# An antibody Fv against an ArsR-family transcriptional regulator

The binder covers a patch of helix and loop on a DNA-binding transcriptional regulator of the ArsR family. This surface offers a phenylalanine, several small or polar residues, stretches of accessible backbone and two arginines.

Target sequence: MPDPLRAFADPTRRALLTELRVRDGQTLFELCTRLAQHHGLTPTRQAVSQHLDVLAEAGLVDRHKVGRTLVHHLDLTPLRQALAPWADLLQPDDAHPEEHREDPPDEHPCR

Starting Fv: VH: QVQLVQSGAEVKKPGASVKVSCKASGYTIANYFTHWVRQAPGQGLEWMGYIYAGMGLTKYNEKFRGKATMTSDTSASTAYMELSSLRSDDTAVYYCARQSDITDYLGYWGQGTTVTVSS VL: DIVMTQSPSTLSASVGDRVTITCKASQDIDKYLAWYQQKPGKAPKLLISDADYLESGVPSRFSGSGSGTEFTLTISSLQPDDFATYFCQQNYSYPFTFGQGTKLEIK

This is the structural model for those sequences.
């Protein structure tokens, strides 16, 4: 199974995931249009189809036929799972409460 | 009903320029790609490129880079193509076209604009 | 650039005939191919999308088939309105390219 982090690394694939988060259940042609409209990206339908294959193989996109077309749905579960072990690394530096100091200085060293 | 109406025929001398207009009705031009296709007399069709009017994004067939300039005026619902430094082999019919509603094939066409370059 | 080669260049046929026009791509283009009809002095008209999808308002005697590098347009029973020039076009990759055309003439 392809790594969701590698699938997420590509800027076009990130744009596709963003569009599916805004409006789930889109066709290939709708996604191509929104890439141009919102991201200034104009790959061919074939190129976008290859990106969607990568996302589907990584579990980030589910798809099914409705009539003649494939409709694409977002599933961020694999990406959340891949990032979960790194949650502490992603914390902001100033989020820790004990660095909010009201204490007066004292005469022995702080550590 | 989607309709594309192009400006009238042009006769030009070598070295001149020409600007062909393509007025769209029945849809919002900013939401669609407008393509340009040329056809020299007795010849086949050549894709020249497109403009996505909503963001001013252009893509040119490299054959026409520097020759053709594609622009748009969304408030006038009009796409334009300017040809510079005209030569006799630029004599052709120039079409604008819009993608179909469910694919990026060219489902809607203007009537064509004949550009004749003669000395 | 992907070269699209049509055969034959000219086809003579009679009303009622079954005709087939072939388009070959210089590389695999999957099903990213369209067929257009053009009559003299008129803009092209889109007939077939994605190799085999018949566009709205196109008579059912037209059909398309193929994938990869070889594609066909078939007219099952030729009508007087069908005498025209036919073009294939790929939109698999930029630049989009057309075949050189097939002129279908009355015999």
């Amino acid at each position: 199974m392809p790594d969701p982090l590698r699938a997420f690394a590509d800027p076009t694939r990130r744009a596709l995931l963003t569009e599916l988060r805004v409006r789930d259940g889109q066709t290939l042609f709708e996604l191509c249009t929104r890439l141009a409209q919102h991201h200034g990206l104009t790959p061919t339908r074939q190129a976008v189809s290859q990106h969607l294959d990568v996302l589907a193989e990584a579990g980030l996109v589910d798809r099914h036929k409705v009539g003649r077309t494939l409709v694409h749905h977002l599933d961020l579960t694999p990406l959340r799972q891949a990032l979960a072990p790194w949650a502490d690394l992603l914390q902001p530096d100033d989020a820790h409460p004990e660095e909010h100091r009201e204490d007066p200085p004292d005469e022995h060293p702080c550590r | 009903q989607v309709q594309l109406v192009q400006s009238g025929a042009e006769v030009k001398k070598p070295g001149a320029s020409v600007k062909v207009s393509c007025k769209a009705s029945g849809y919002t031009i900013a939401n669609y790609f407008t393509h340009w296709v040329r056809q020299a007399p007795g010849q086949g069709l050549e894709w020249m490129g497109y403009i996505y009017a909503g963001m001013g994004l252009t893509k040119y067939n490299e054959k026409f880079r520097g020759k053709a300039t594609m622009t748009s005026d969304t408030s006038a619902s009009t796409a334009y193509m300017e040809l510079s430094s005209l030569r006799s082999d630029d004599t052709a019919v120039y079409y604008c076209a819009r993608q179909s509603d469910i694919t990026d094939y060219l489902g809607y066409w203007g009537q064509g604009t004949t550009v004749t370059v003669s000395s | 650039d992907i070269v699209m080669t049509q055969s034959p260049s000219t086809l003579s046929a009679s009303v009622g005939d079954r005709v087939t026009i072939t388009c070959k791509a210089s590389q695999d283009i999957d099903k990213y191919l369209a067929w257009y009809q053009q009559k003299p002095g008129k803009a092209p008209k889109l007939l077939i999308s994605d190799a085999d999808y018949l566009e709205s308002g196109v008579p059912s005697r037209f059909s398309g088939s193929g994938s990869g590098t070889e594609f066909t347009l078939t007219i099952s029973s030729l009508q007087p309105d069908d005498f025209a020039t036919y073009f294939c076009q790929q939109n698999y990759s930029y630049p989009f390219t057309f075949g050189q055309g097939t002129k279908l003439e009355i015999k």

Heavy- and light-chain residues carry the prefixes H: and L:, and unprefixed residues belong to the target. Numbering is sequential along each chain and follows no antibody scheme. All structures and binding outcomes here come from computation, not measurement. Each step is compared with the parent sequence, the best design up to that point.

## 1. L:Tyr53→His and L:Tyr92→Glu

L:Tyr53 in CDR-L2 rests against Arg68, while L:Tyr92 in CDR-L3 lies on Gln46 and makes a backbone hydrogen bond with Thr44. With both replaced, the Fv is far less likely to bind, by the model, and the parent sequence stays.

The variant has no reliable placement on the target. Loss of aromatic packing is a plausible cause, though either mutation could be responsible.

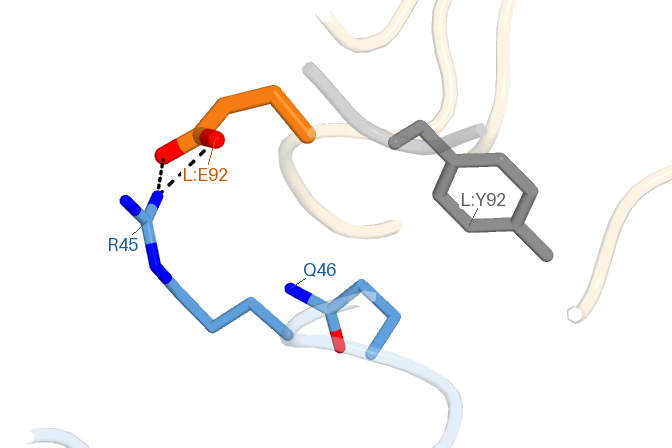
L:Tyr92→Glu beside Arg45 and Gln46, with the old side chain gray, the new one orange and target residues blue. Here and below, any dashes link polar atoms that lie close in one sampled model; only those that persist from model to model count as bonds in the text.

## 2. H:Met55→Leu

H:Met55 in CDR-H2 lies across Gln37 and Gly40. Leucine is predicted to be very harmful and is not kept.

The model cannot settle on a complex. Leucine is similarly hydrophobic, but its branched, less flexible side chain may fit poorly so near the target's polar backbone.

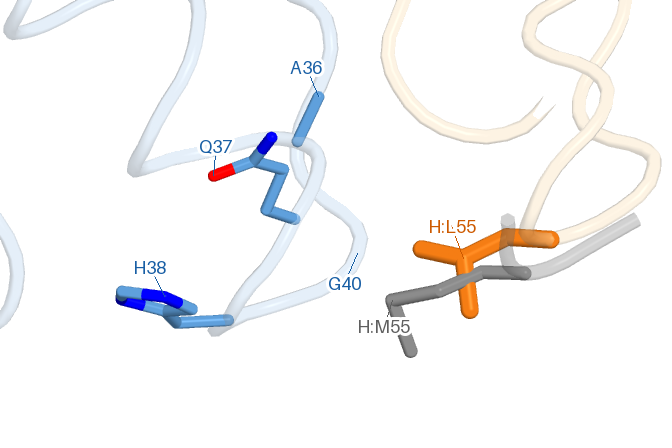
H:Met55→Leu with Ala36, Gln37, His38 and Gly40.

## 3. H:Asn31→Ile and L:Tyr92→Arg

H:Asn31 in CDR-H1 only grazes Thr33, whereas L:Tyr92 engages Thr44 and Gln46. Predicted affinity is much lower, and both mutations are dropped.

The new contacts are uncertain. Arginine removes a ring and brings positive charge toward a site that already holds Arg45, which may matter, but its effect cannot be separated from the isoleucine's.

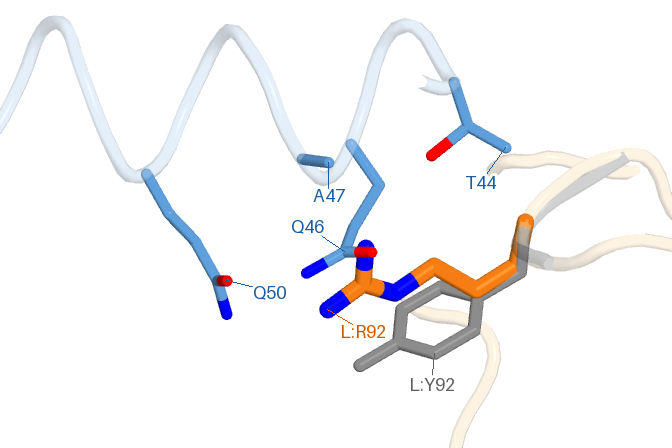
L:Tyr92→Arg overlaid on the parent pose, near Thr44, Gln46, Ala47 and Gln50.

## 4. H:Tyr52→Asp and H:Leu57→Tyr

In CDR-H2, H:Tyr52 covers Ala36 and Gln37, and H:Leu57 meets Gly40. The model finds this variant much less likely to bind, so the parent sequence stands.

No dependable binding geometry emerges. Aspartate may be costly to bury against the methyl group of Ala36, or tyrosine may crowd the loop at Gly40.

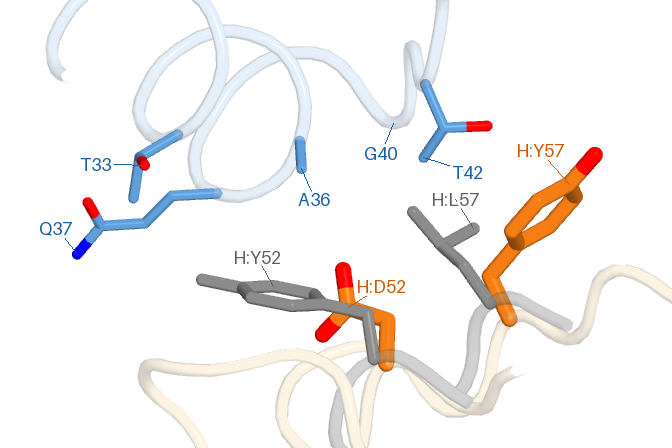
H:Tyr52→Asp and H:Leu57→Tyr overlaid on the parent pose, near Ala36, Gln37, Gly40 and Thr42.

## 5. L:Tyr32→Glu

The ring of L:Tyr32 in CDR-L1 leans on Arg45 and Gln46. Glutamate lowers predicted affinity sharply and is discarded.

The variant's position on the target is unresolved. An acid might seem a natural partner for Arg45, but any attraction apparently fails to make up for the ring's broad contact surface.

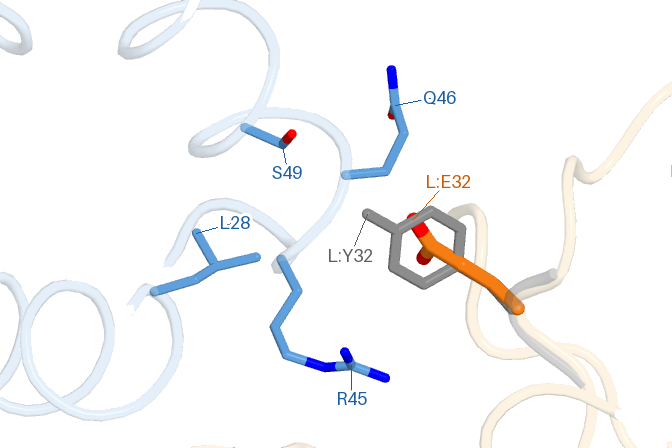
L:Tyr32→Glu overlaid on the parent pose, near Arg45, Gln46 and Ser49.

## 6. L:Tyr92→Asp

L:Tyr92, the partner of Thr44 and Gln46, now changes alone. Aspartate is predicted to do great harm, and the tyrosine stays.

There is no trustworthy structure to inspect, but the loss belongs to this position. A backbone hydrogen bond does not in itself require tyrosine, so the likelier cost is trading the ring on Gln46 for a short, charged group.

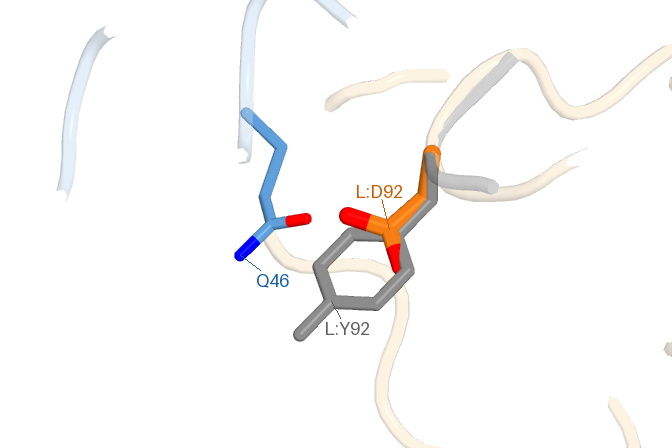
L:Tyr92→Asp overlaid on the parent pose, next to Gln46.

## 7. H:Tyr50→Ala and H:Tyr52→Arg

H:Tyr50 in CDR-H2 hydrogen-bonds to Thr42, and H:Tyr52 sits on Ala36 and Gln37. Binding becomes far less likely, by the model, and neither mutation is retained.

The complex is poorly defined. Alanine cannot make the side-chain hydrogen bond and may leave a gap, while arginine has no acidic partner on this part of the target. Either could account for the result.

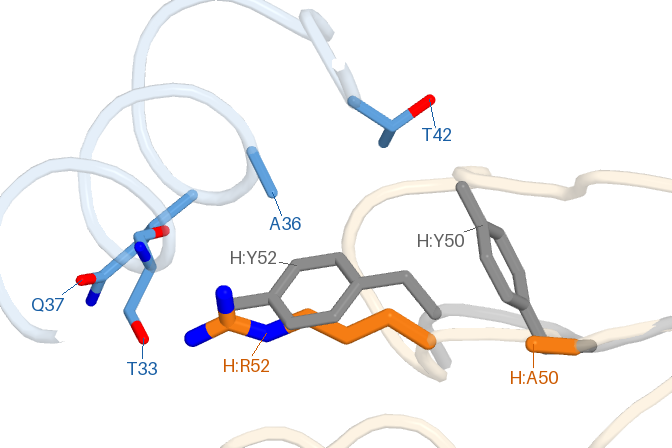
H:Tyr50→Ala and H:Tyr52→Arg overlaid on the parent pose, near Thr33, Ala36, Gln37 and Thr42.

## 8. H:Asp101→Asn and L:Tyr53→Phe

H:Asp101 in CDR-H3 brushes Phe29, and L:Tyr53 lies against Arg68. These two conservative mutations give a much lower predicted affinity and are set aside.

The model places the variant with little certainty, and the old contacts do not explain so large an effect. The lost charge or the lost hydroxyl might act indirectly.

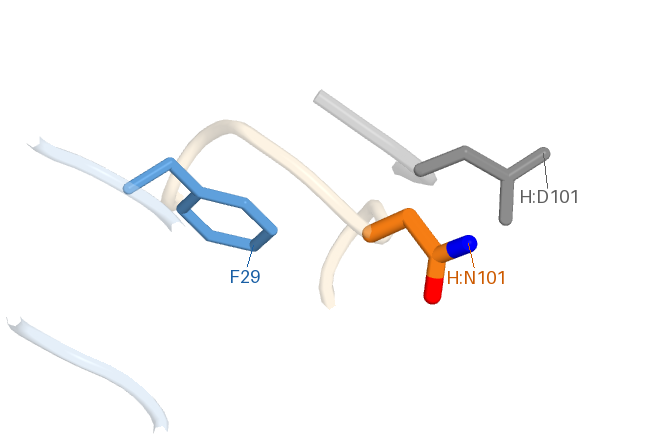
H:Asp101→Asn overlaid on the parent pose, next to Phe29.

## 9. H:Asp104→Gln

H:Asp104 in CDR-H3 sits against Arg45 and forms a salt bridge with it. Glutamine is predicted to be severely harmful, leaving the parent sequence in place.

New contacts cannot be assigned. A longer, neutral amide can still hydrogen-bond, so the result suggests that Arg45 needs a well-placed negative charge here.

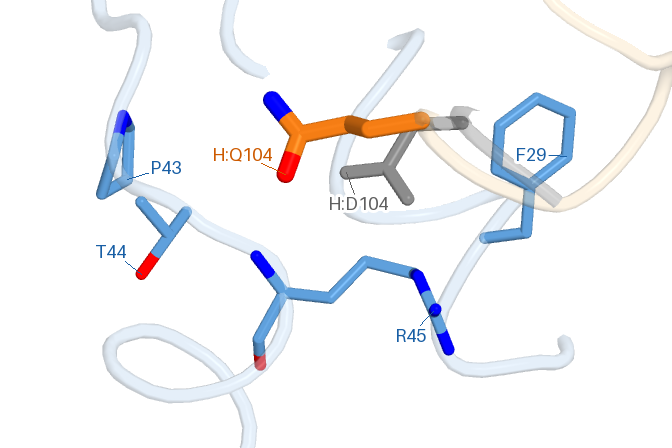
H:Asp104→Gln overlaid on the parent pose, near Phe29, Pro43, Thr44 and Arg45.

## 10. L:Asp50→Gln

L:Asp50 in CDR-L2 also forms a salt bridge with Arg45. By the model, the glutamine variant is far less likely to bind, and it goes no further.

Again no clear pose results. Together with step 9, this suggests that the two chains clamp Arg45 between their carboxylates and that neither acid suffices alone.

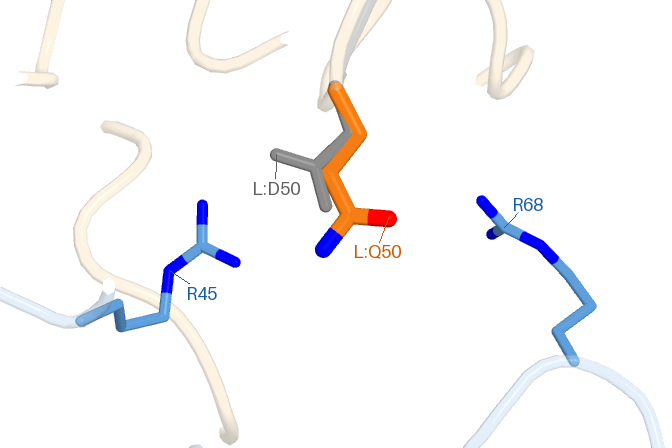
L:Asp50→Gln overlaid on the parent pose, near Arg45 and Arg68.

## 11. H:Tyr52→Leu and H:Met55→Asn

H:Tyr52 contacts Ala36 and Gln37, and H:Met55 contacts Gln37 and Gly40. Predicted affinity is higher, and this variant becomes the parent sequence.

H:Leu52 keeps the packing on Ala36 and Gln37, while H:Asn55 hydrogen-bonds to the backbone of both. Nearby, H:Leu57 gains contact with Thr42 as H:Phe33 loses it. The amide probably satisfies exposed backbone groups near the end of the helix, which the leucine of step 2 cannot do. Neither mutation is tested alone, so the gain belongs to the pair.

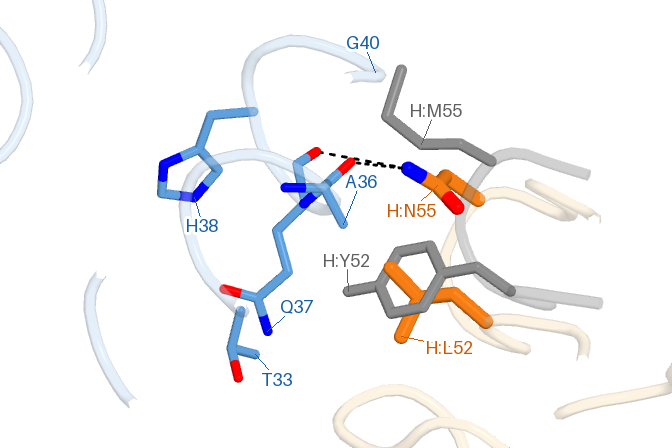
H:Tyr52→Leu and H:Met55→Asn with Thr33, Ala36, Gln37, His38 and Gly40.

## 12. H:Thr103→Asp

H:Thr103 in CDR-H3 makes only glancing contact with Phe29. Aspartate is predicted to be helpful and joins the parent sequence.

H:Asp103 lies against Arg45, and L:Asn91 gains a hydrogen bond to the same arginine. The new acid forms no salt bridge in this structure, but its charge probably complements the basic patch made by Arg45 and Arg68.

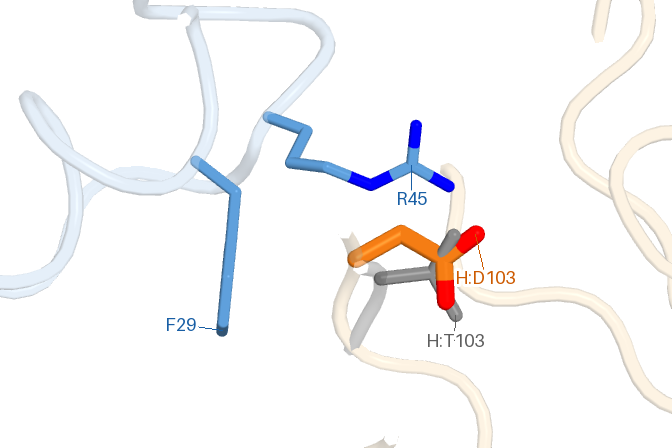
H:Thr103→Asp with Phe29 and Arg45.

## 13. H:Gln99→Pro and H:Gly107→Leu

At opposite ends of CDR-H3, H:Gln99 touches Phe29 and H:Gly107 has no consistent contact with the target. The double mutant is more likely to bind, by the model, and is carried forward.

H:Pro99 still meets Phe29, H:Leu107 makes no lasting contact, and H:Ile102 now reaches Thr69. Proline offers the aromatic ring a nonpolar surface, and both mutations restrict backbone motion, so they may hold the loop in a useful shape. Their separate shares are unknown.

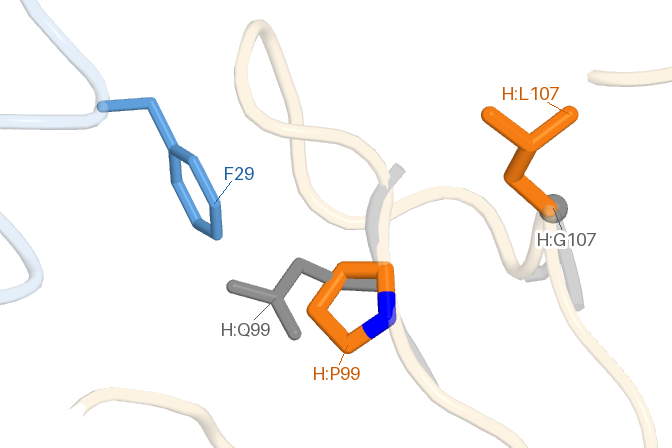
H:Gln99→Pro and H:Gly107→Leu with Phe29.

## 14. L:Asn91→Trp and L:Tyr92→Gln

In CDR-L3, L:Asn91 hydrogen-bonds to Arg45, and L:Tyr92 holds Thr44 and Gln46. Predicted affinity falls steeply, and the parent sequence is unchanged.

Both new residues make backbone hydrogen bonds with Arg45; L:Trp91 also presses against it, and L:Gln92 adds further hydrogen bonding to it. Elsewhere, H:Asn31 bonds to Gln37 and L:Ser49 to Arg68. However, packing is lost between H:Phe33 and Phe29, H:Tyr50 and Thr42, and H:Leu57 and Gly40. The Fv appears to shift, gaining polar contacts that do not repay the lost packing.

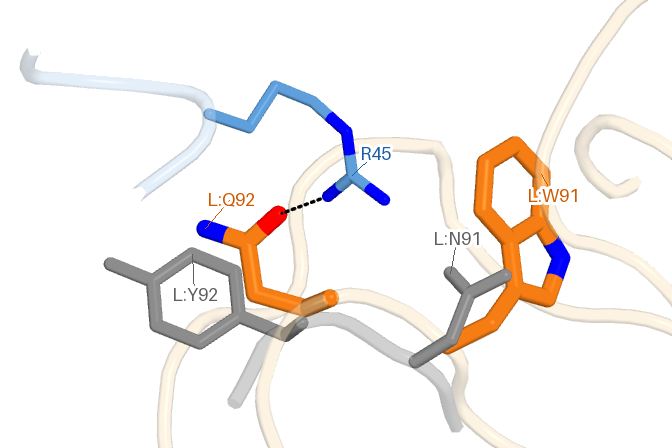
L:Asn91→Trp and L:Tyr92→Gln beside Arg45, with the parent binder overlaid on the variant's pose.

## 15. H:Leu52→Tyr and L:Tyr32→His

H:Leu52 rests on Ala36 and Gln37, and L:Tyr32 on Arg45 and Gln46. The pair is predicted to be harmful and is not adopted.

H:Tyr52 touches Thr33 and Gln37 but leaves Ala36. L:His32 keeps both old contacts and adds a hydrogen bond to Arg45. A poorer fit over Ala36 or the smaller ring on Arg45 could be the cause; the contacts do not decide between them.

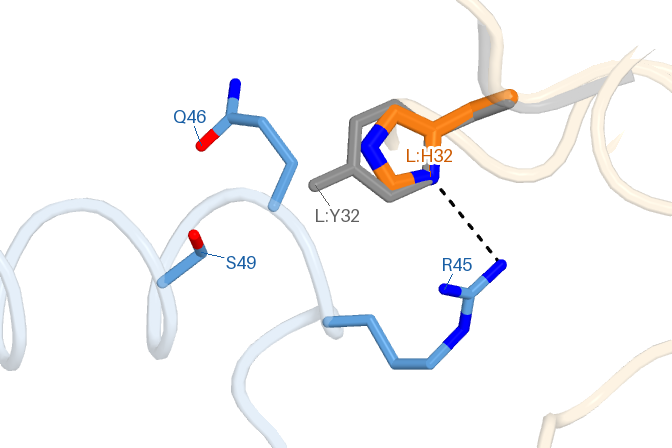
L:Tyr32→His with Arg45, Gln46 and Ser49.

## The resulting design

The best design is that of step 13, carrying H:Tyr52→Leu, H:Met55→Asn, H:Gln99→Pro, H:Thr103→Asp and H:Gly107→Leu. Its interface is modelled with confidence, and its predicted affinity is far higher than that of the starting Fv.

Final Fv: VH: QVQLVQSGAEVKKPGASVKVSCKASGYTIANYFTHWVRQAPGQGLEWMGYILAGNGLTKYNEKFRGKATMTSDTSASTAYMELSSLRSDDTAVYYCARPSDIDDYLLYWGQGTTVTVSS VL: DIVMTQSPSTLSASVGDRVTITCKASQDIDKYLAWYQQKPGKAPKLLISDADYLESGVPSRFSGSGSGTEFTLTISSLQPDDFATYFCQQNYSYPFTFGQGTKLEIK

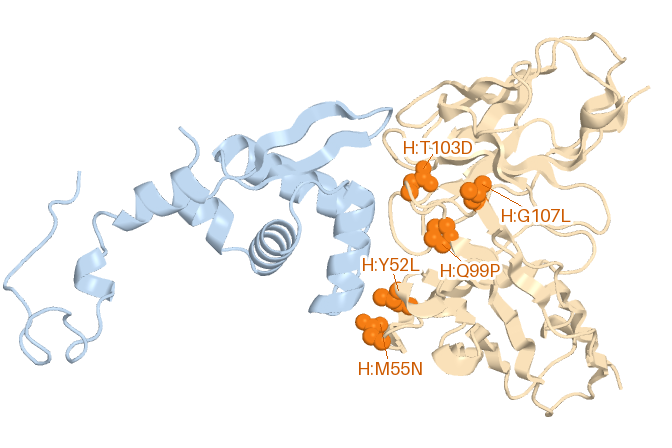
The final complex, with the target pale blue, the binder pale orange and side chains that differ from the start as orange spheres.

## What this target wants from a binder

The predictions favor acids and aromatic rings around Arg45. L:Asp50 and H:Asp104 supply salt bridges, H:Tyr105 and L:Asn91 supply hydrogen bonds, and L:Tyr32 and L:Tyr92 cover the stretch through Gln46. In the final model, H:Asp103 touches Arg45 and joins L:Glu55 in salt bridges to Arg68, which L:Tyr53 and H:Ile102 flank.

Along the helix from Phe29 to Gln37, they favor nonpolar packing from H:Phe33, H:Pro99 and H:Leu52, with a small hydrogen-bonding amide, H:Asn55, at the exposed backbone. H:Leu57, H:Tyr50 and L:Tyr94 cover the adjoining loop from Gly40 to Thr44.

They disfavor neutralizing either acid that pairs with Arg45, putting an acid in place of L:Tyr32 or L:Tyr92, and placing leucine at heavy-chain position 55. Added negative charge is expected to help where it replaces a marginal contact near the arginines, and extra hydrogen bonds only where the surrounding packing survives.